Interviewer: The target is a reductase from Hypocreales, possibly just one domain of it: MPRKSTTPSFSEKDIPDLKGYVIIVTGGNSGIGYETSFQLAKRGARVYIGGRSIKRVEDAIDQMNQAHGAKLDIRFLRLDLNDLK

The starting binder is a nanobody, numbered sequentially along its chain: QVQLVESGGGLVQAGGSLRLSCAASERTDSIKSVGWFRQAPGKEREFVAAIIIAYGVTDYADSVKGRFTISRDNNKNTISLQMNSLKPEDTAVYYCAAGGLPILSDDSSKWAHWGQGTQVTVSS

Predicted structure:
């Protein structure tokens, strides 16, 4: 039998709104940035959390994965002395 | 009103390489992301690669990952797509697109500005 389009999206809002997006959230390891990163990733986005400390960002990512119950596509982006100034 | 101009397309044998370039008509900081899409005859326009300029964050379609590289040429302030190990299925019109936000999307409808396209033909 065909496996296509047994999509739960018919009557539900489960389809990823942000699948295929790549988004950077600075300060995404704490506060409102943490929640923003979490919500974007849950909708299917690839999220880069910009920060200076890989340990703090990785700790935040681990926390989000645990809270979600599965691995989210969230990655560290180093913003140390960046050329963006 | 930003005008984008692609260059570097052409005819190449399978296994060969081409380098595409995307230049904007104006020097403006309003362009934050650049993407490449392609459209083969009878197919829908599909995502190839994209970059968030300020951060150098990239994304690639699975079909080109490892063969294509998107990069910023700091000396020329252009965005290039290096295409290696080309295959006949890479034959398409390649389009450059630009966005005003540091966000990438593989959905062509999410991009505001487009070039006219450059033909890439890969013969077997």

How does it sit?

Designer: All structures and binding outcomes here are computational estimates, and none has been measured. The binder's CDR2 covers a largely hydrophobic patch formed by the target's Val22, Ile24, Tyr48, Leu77 and Leu79, with a salt bridge to target Arg46. CDR3 runs alongside the target from Gly20 into the strand that follows, making backbone hydrogen bonds and side-chain contacts. This design is our first baseline.

Interviewer: Lys110, in the binder's CDR3, rests against the target's Tyr21. Does leucine in place of Lys110 disrupt the association?

Designer: Yes, the predicted association is weaker, and no reliable pose emerges. Leucine may lack the reach to lie along the tyrosine ring, though that is only an inference. Lysine stays.

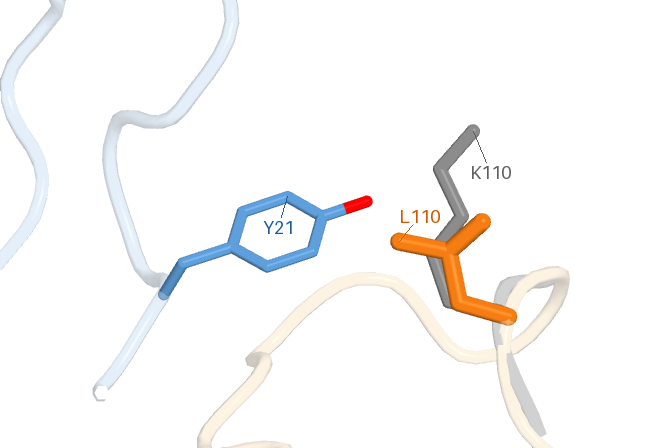
Leucine in place of Lys110, overlaid on the earlier pose near target Tyr21, with the old side chain gray, the new one orange and target residues blue. Throughout, dashed lines are the polar contacts of just the one model drawn; the discussion ignores those that don't recur across predictions.

Interviewer: The binder's Tyr55 touches target Ile24, Leu77 and Leu79, Ile103 touches Tyr21 and Ile23, and Asp106 bonds to Gly20's backbone. Do leucine in place of Tyr55, methionine in place of Ile103 and histidine in place of Asp106 make it stick better?

Designer: No, predicted binding is far worse, so we keep the baseline. Without a dependable pose, I cannot separate the effects of these substitutions.

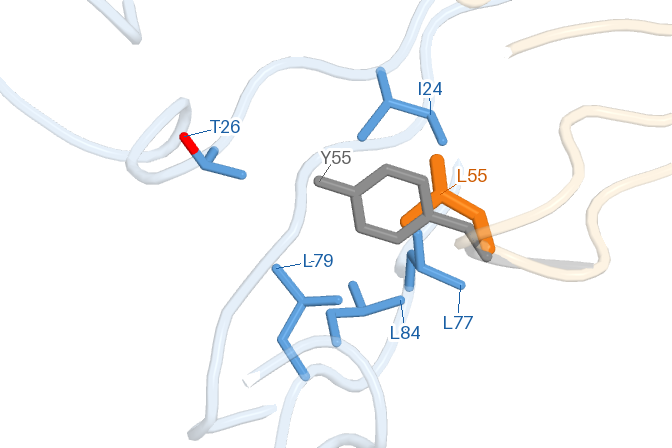
Leucine in place of Tyr55, overlaid on the earlier pose near target Ile24, Leu77 and Leu79.

Interviewer: Thr28, in CDR1, makes no stable contact with the target. Will a design with serine in place of Thr28 bind worse?

Designer: No, it is expected to bind about equally. Serine also stays clear of the target, so losing a methyl group probably matters little. Threonine remains.

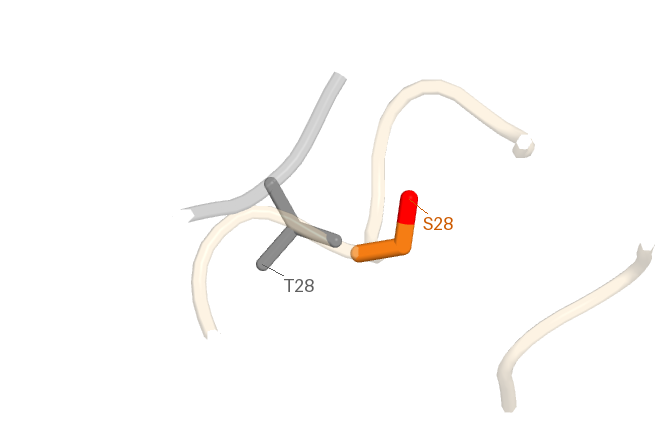
Serine in place of Thr28, with no target residue near enough to draw.

Interviewer: Ser105, in CDR3, lies against target Tyr21. Does methionine in place of Ser105 disrupt the association?

Designer: No, the association is predicted to strengthen, and this becomes the baseline. Methionine also meets Tyr21, and its longer, nonpolar side chain may cover the ring better. Meanwhile the binder's Lys110 now only grazes that tyrosine, and its Tyr55 also reaches target Leu84.

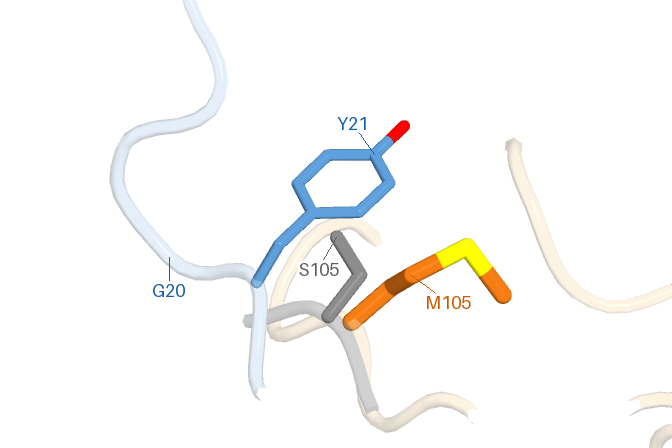
Methionine in place of Ser105, beside target Gly20 and Tyr21.

Interviewer: Next come phenylalanine in place of Tyr55, isoleucine in place of Val57, serine in place of Ile103 and arginine in place of Leu104. Tyr55 and Ile103 sit as described, Val57 touches target Ile24, Tyr48 and Leu77, and Leu104 contacts Val22 and bonds to its backbone. Does binding improve?

Designer: No, modelled binding is far worse, with no convincing pose, and the design is dropped. The CDR2 substitutions are conservative, while those in CDR3 put polar groups at hydrophobic contacts. I suspect the latter, but nothing isolates them.

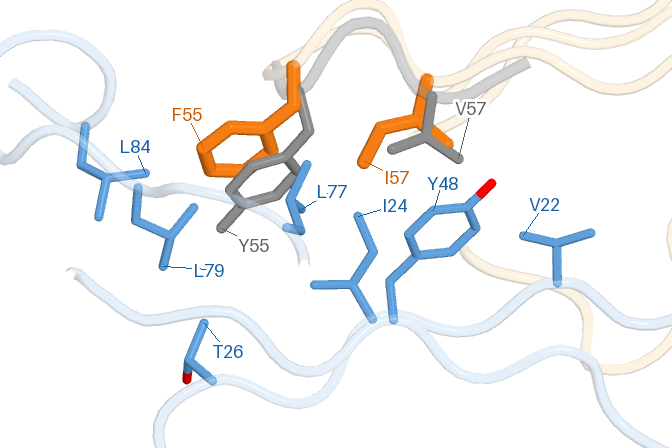
Phenylalanine in place of Tyr55 and isoleucine in place of Val57, overlaid on the earlier pose near target Ile24, Tyr48 and Leu77.

Interviewer: At those same contacts, take aspartate in place of Tyr55, tryptophan in place of Val57, valine in place of Ile103 and glycine in place of Leu104. Will that bind worse?

Designer: Yes, far worse by prediction, and its placement is uncertain. A charge among the target's leucines, crowding from tryptophan or a looser CDR3 backbone could each contribute. The baseline stands.

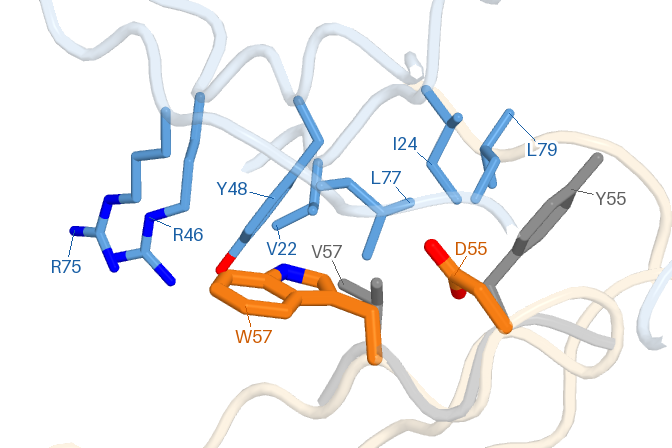
Tryptophan in place of Val57 and aspartate in place of Tyr55, overlaid on the earlier pose near target Ile24, Tyr48 and Leu77.

Interviewer: What about glutamate in place of Tyr55, valine in place of Leu104 and arginine in place of Lys110? The old residues meet the hydrophobic patch, Val22 and, faintly, Tyr21, respectively. Is the association disrupted?

Designer: Yes, severely in the prediction, which offers no trustworthy pose. Burying a carboxylate against nonpolar side chains is usually costly, so glutamate is a plausible but unproven cause. None is kept.

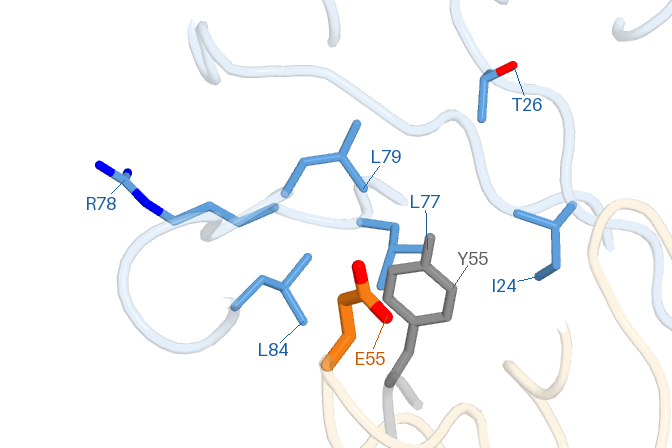
Glutamate in place of Tyr55, with target Ile24, Leu77, Leu79 and Leu84.

Interviewer: Pro102, in CDR3, just brushes the target's Val22 and Ile24. Does leucine in place of Pro102 make the binder stick better?

Designer: No, computed binding is far worse, with no settled pose, so proline stays. Such light contacts do not explain the loss. Proline restricts the backbone and may help shape this version of the loop.

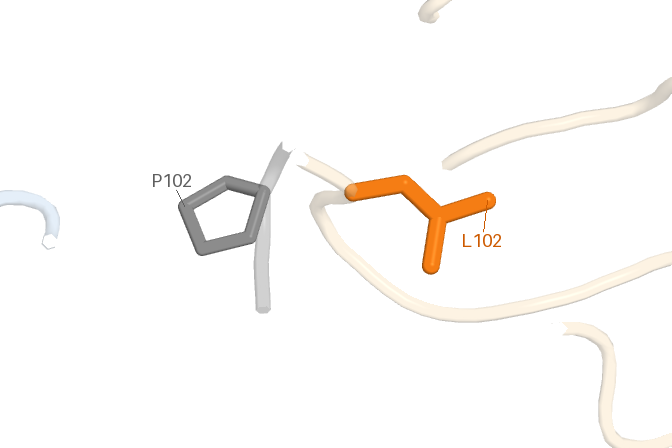
Leucine in place of Pro102, with no target residue near enough to draw.

Interviewer: Now consider arginine in place of Tyr55 and asparagine in place of Val57, both on the hydrophobic patch, plus alanine in place of the lightly touching Pro102. Will this design bind worse?

Designer: Yes, it is expected to bind far worse, and it cannot be placed reliably. Polar side chains probably suit that patch poorly, although losing proline could also be responsible. We keep the baseline.

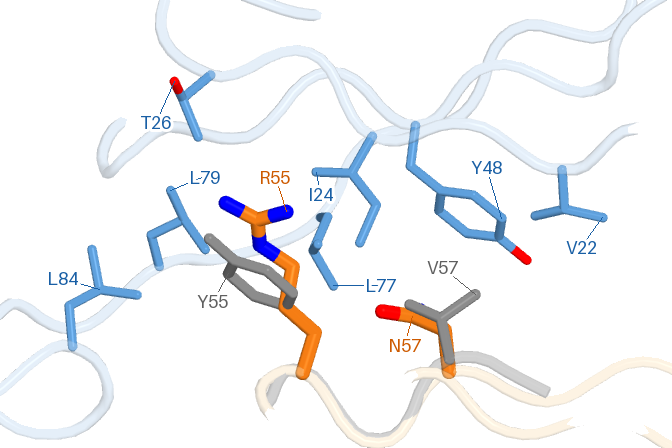
Arginine in place of Tyr55 and asparagine in place of Val57, overlaid on the earlier pose near target Ile24, Tyr48 and Leu77.

Interviewer: Tyr55 spans the target's Ile24, Leu77, Leu79 and Leu84. Does serine in place of Tyr55, on its own, disrupt the association?

Designer: Yes, the predicted association is much weaker, with no credible pose, so tyrosine stays. This time the position is isolated. Serine is small and polar, and presumably leaves bare the surface that the ring covers.

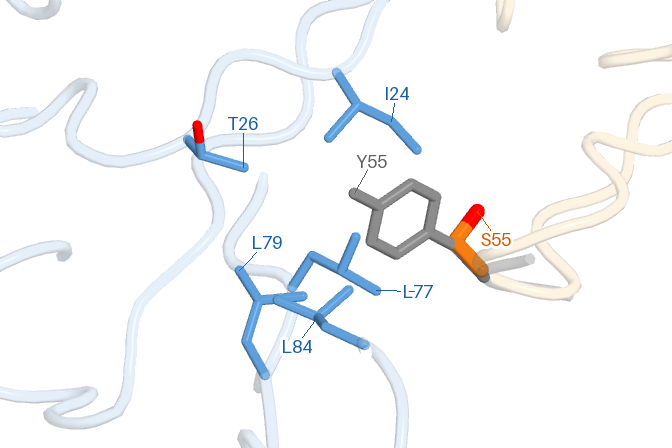
Serine in place of Tyr55, overlaid on the earlier pose near target Ile24, Leu77, Leu79 and Leu84.

Interviewer: Asp59, in CDR2, touches target Val22 and forms the salt bridge with Arg46. Does glycine in place of Asp59 improve binding?

Designer: No, it makes modelled binding far worse and leaves the pose unresolved. Glycine has no side chain to offer either partner, and the lost charge pair is a likely cause. Aspartate is retained.

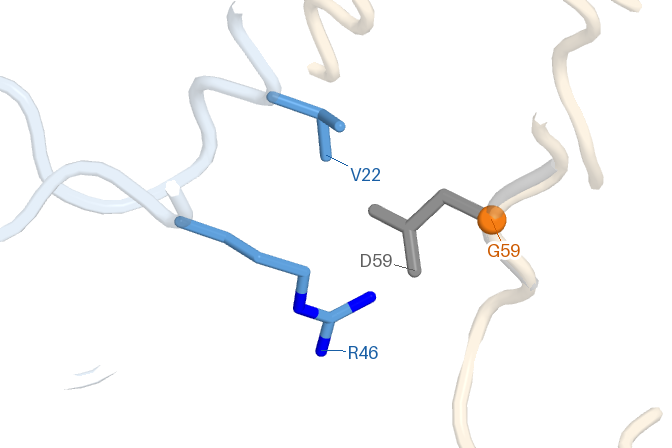
Glycine in place of Asp59, overlaid on the earlier pose near target Val22 and Arg46.

Interviewer: Take leucine in place of Pro102, valine in place of Leu104, serine in place of Met105 and asparagine in place of Asp106. Pro102 brushes the target strand, Met105 touches Tyr21, and Leu104 and Asp106 bond to Val22 and Gly20. Will this bind worse?

Designer: No, it is predicted to bind better and becomes the baseline. Leu102 rests on target Ile24 and adds a backbone hydrogen bond to it, which may extend the strand-like pairing. Val104 and Asn106 preserve the existing bonds, Ser105 touches Tyr21, and Lys110 settles back against that ring. Since Leu102 alone fares badly, its effect seems to depend on its neighbors, perhaps the strand-favoring valine. The credit belongs to the combination.

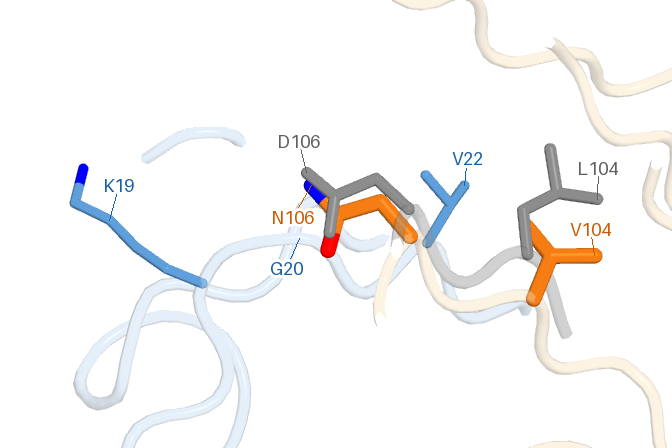
Valine in place of Leu104 and asparagine in place of Asp106, beside target Lys19, Gly20 and Val22.

Interviewer: Val104 now contacts target Val22 and bonds to its backbone. Does isoleucine in place of Val104 disrupt the association?

Designer: No, the computed association is about the same, so valine stays. Isoleucine keeps both the contact and the bond. These are similar beta-branched side chains, and the extra carbon apparently adds little.

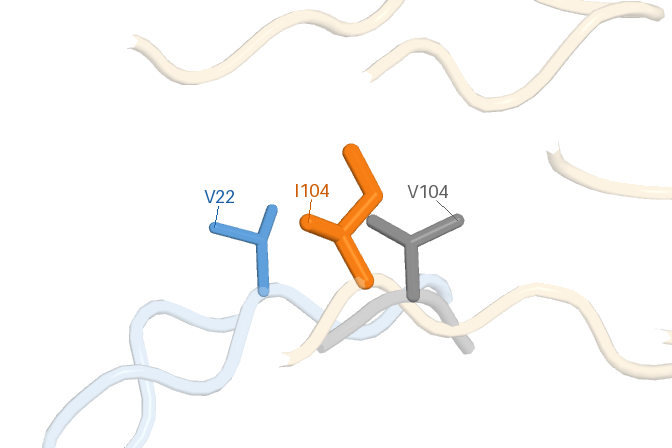
Isoleucine in place of Val104, beside target Val22.

Interviewer: Next are isoleucine in place of Tyr55, serine in place of Leu102, arginine in place of Val104 and serine in place of Asn106. Tyr55 covers its patch, and the others pair with target Ile24, Val22 and Gly20. Does it stick better?

Designer: No, predicted binding is far worse, with no firm pose, and the baseline holds. These residues can all still form backbone bonds in principle, so lost hydrophobic packing or an altered loop shape seems likelier.

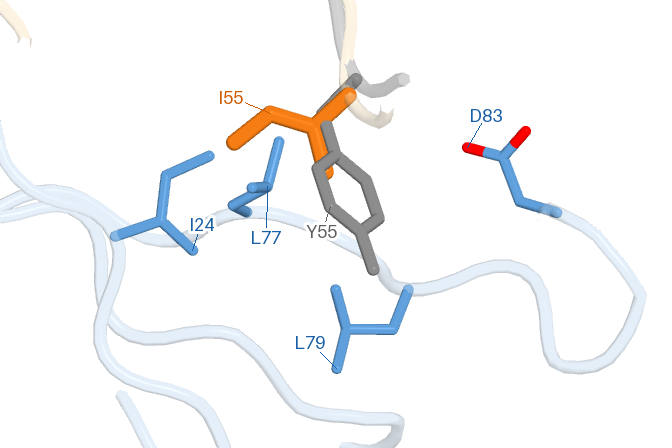
Isoleucine in place of Tyr55, overlaid on the earlier pose near target Ile24, Leu77 and Leu79.

Interviewer: Consider serine in place of Tyr55, methionine in place of Leu102, valine in place of Ile103 and tyrosine in place of Ser105. The old residues meet, respectively, the patch, Ile24, both Tyr21 and Ile23, and Tyr21. Will this bind worse?

Designer: Yes, far worse in the model, with no dependable pose, so it is set aside. Ser55 alone is very damaging in the earlier baseline and could account for this, which tells us little about the other substitutions.

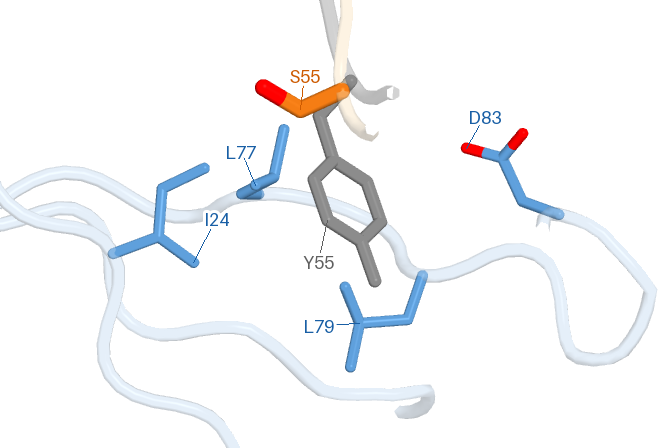
Serine in place of Tyr55, overlaid on the earlier pose near target Ile24, Leu77 and Leu79.

Interviewer: In CDR3, Asn106 bonds to target Gly20, Asp107 has no lasting contact, and Lys110 touches Tyr21. Do arginine in place of Asn106, lysine in place of Asp107 and tryptophan in place of Lys110 disrupt the association?

Designer: No, the association is predicted to strengthen, and all are carried forward. Arg106 keeps the backbone bond and contact with Gly20, Lys107 newly reaches Tyr21, and Trp110 lies against it too. A long lysine chain and a broad aromatic ring may enclose that tyrosine more fully, though their separate contributions are unknown.

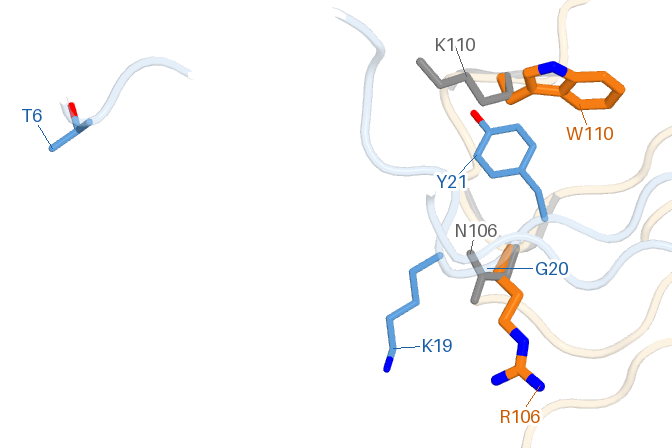
Arginine in place of Asn106 and tryptophan in place of Lys110, near target Lys19, Gly20 and Tyr21.

Interviewer: Which design comes out best overall?

Designer: That last one, with this sequence: QVQLVESGGGLVQAGGSLRLSCAASERTDSIKSVGWFRQAPGKEREFVAAIIIAYGVTDYADSVKGRFTISRDNNKNTISLQMNSLKPEDTAVYYCAAGGLLIVSRKSSWWAHWGQGTQVTVSS

It carries Leu102, Val104, Arg106, Lys107 and Trp110, with position 105 back at serine. Its predicted binding is far better than the start's, although confidence in the interface is only moderate.

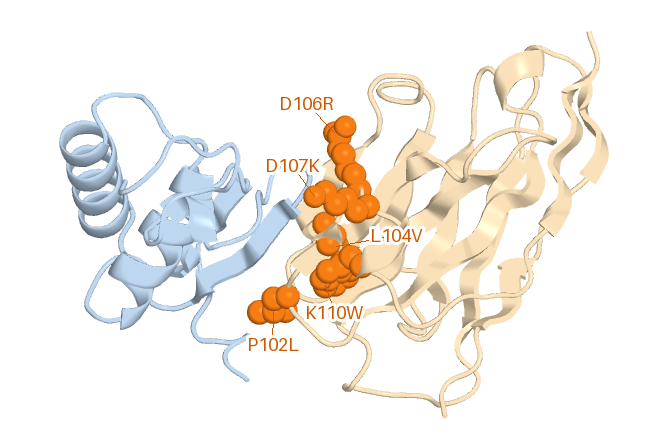
The whole final complex, with the target pale blue, the binder pale orange and side chains that differ from the start shown as orange spheres.

Interviewer: So what does this target want from a binder?

Designer: In CDR2, the predictions favor keeping Tyr55's large ring over the target's Ile24, Leu77 and Leu79, and Asp59's negative charge opposite Arg46. The binder's Ile52 and Val57 complete that hydrophobic cover, though neither is varied alone.

In CDR3, they favor backbone pairing from positions 102, 104 and 106 to target Ile24, Val22 and Gly20. That goes with leucine at 102, valine or isoleucine at 104, and apparently some freedom at 106. Around target Tyr21, the best design keeps Ile103 and Ser105 and adds a long side chain at 107 and an aromatic one at 110.

They argue against shrinking Tyr55 to serine, removing Asp59's side chain, putting leucine alone at 110, or introducing Leu102 without its accompanying substitutions. Polar or charged replacements at the hydrophobic contacts also look unfavorable, though that evidence comes mostly from combined substitutions.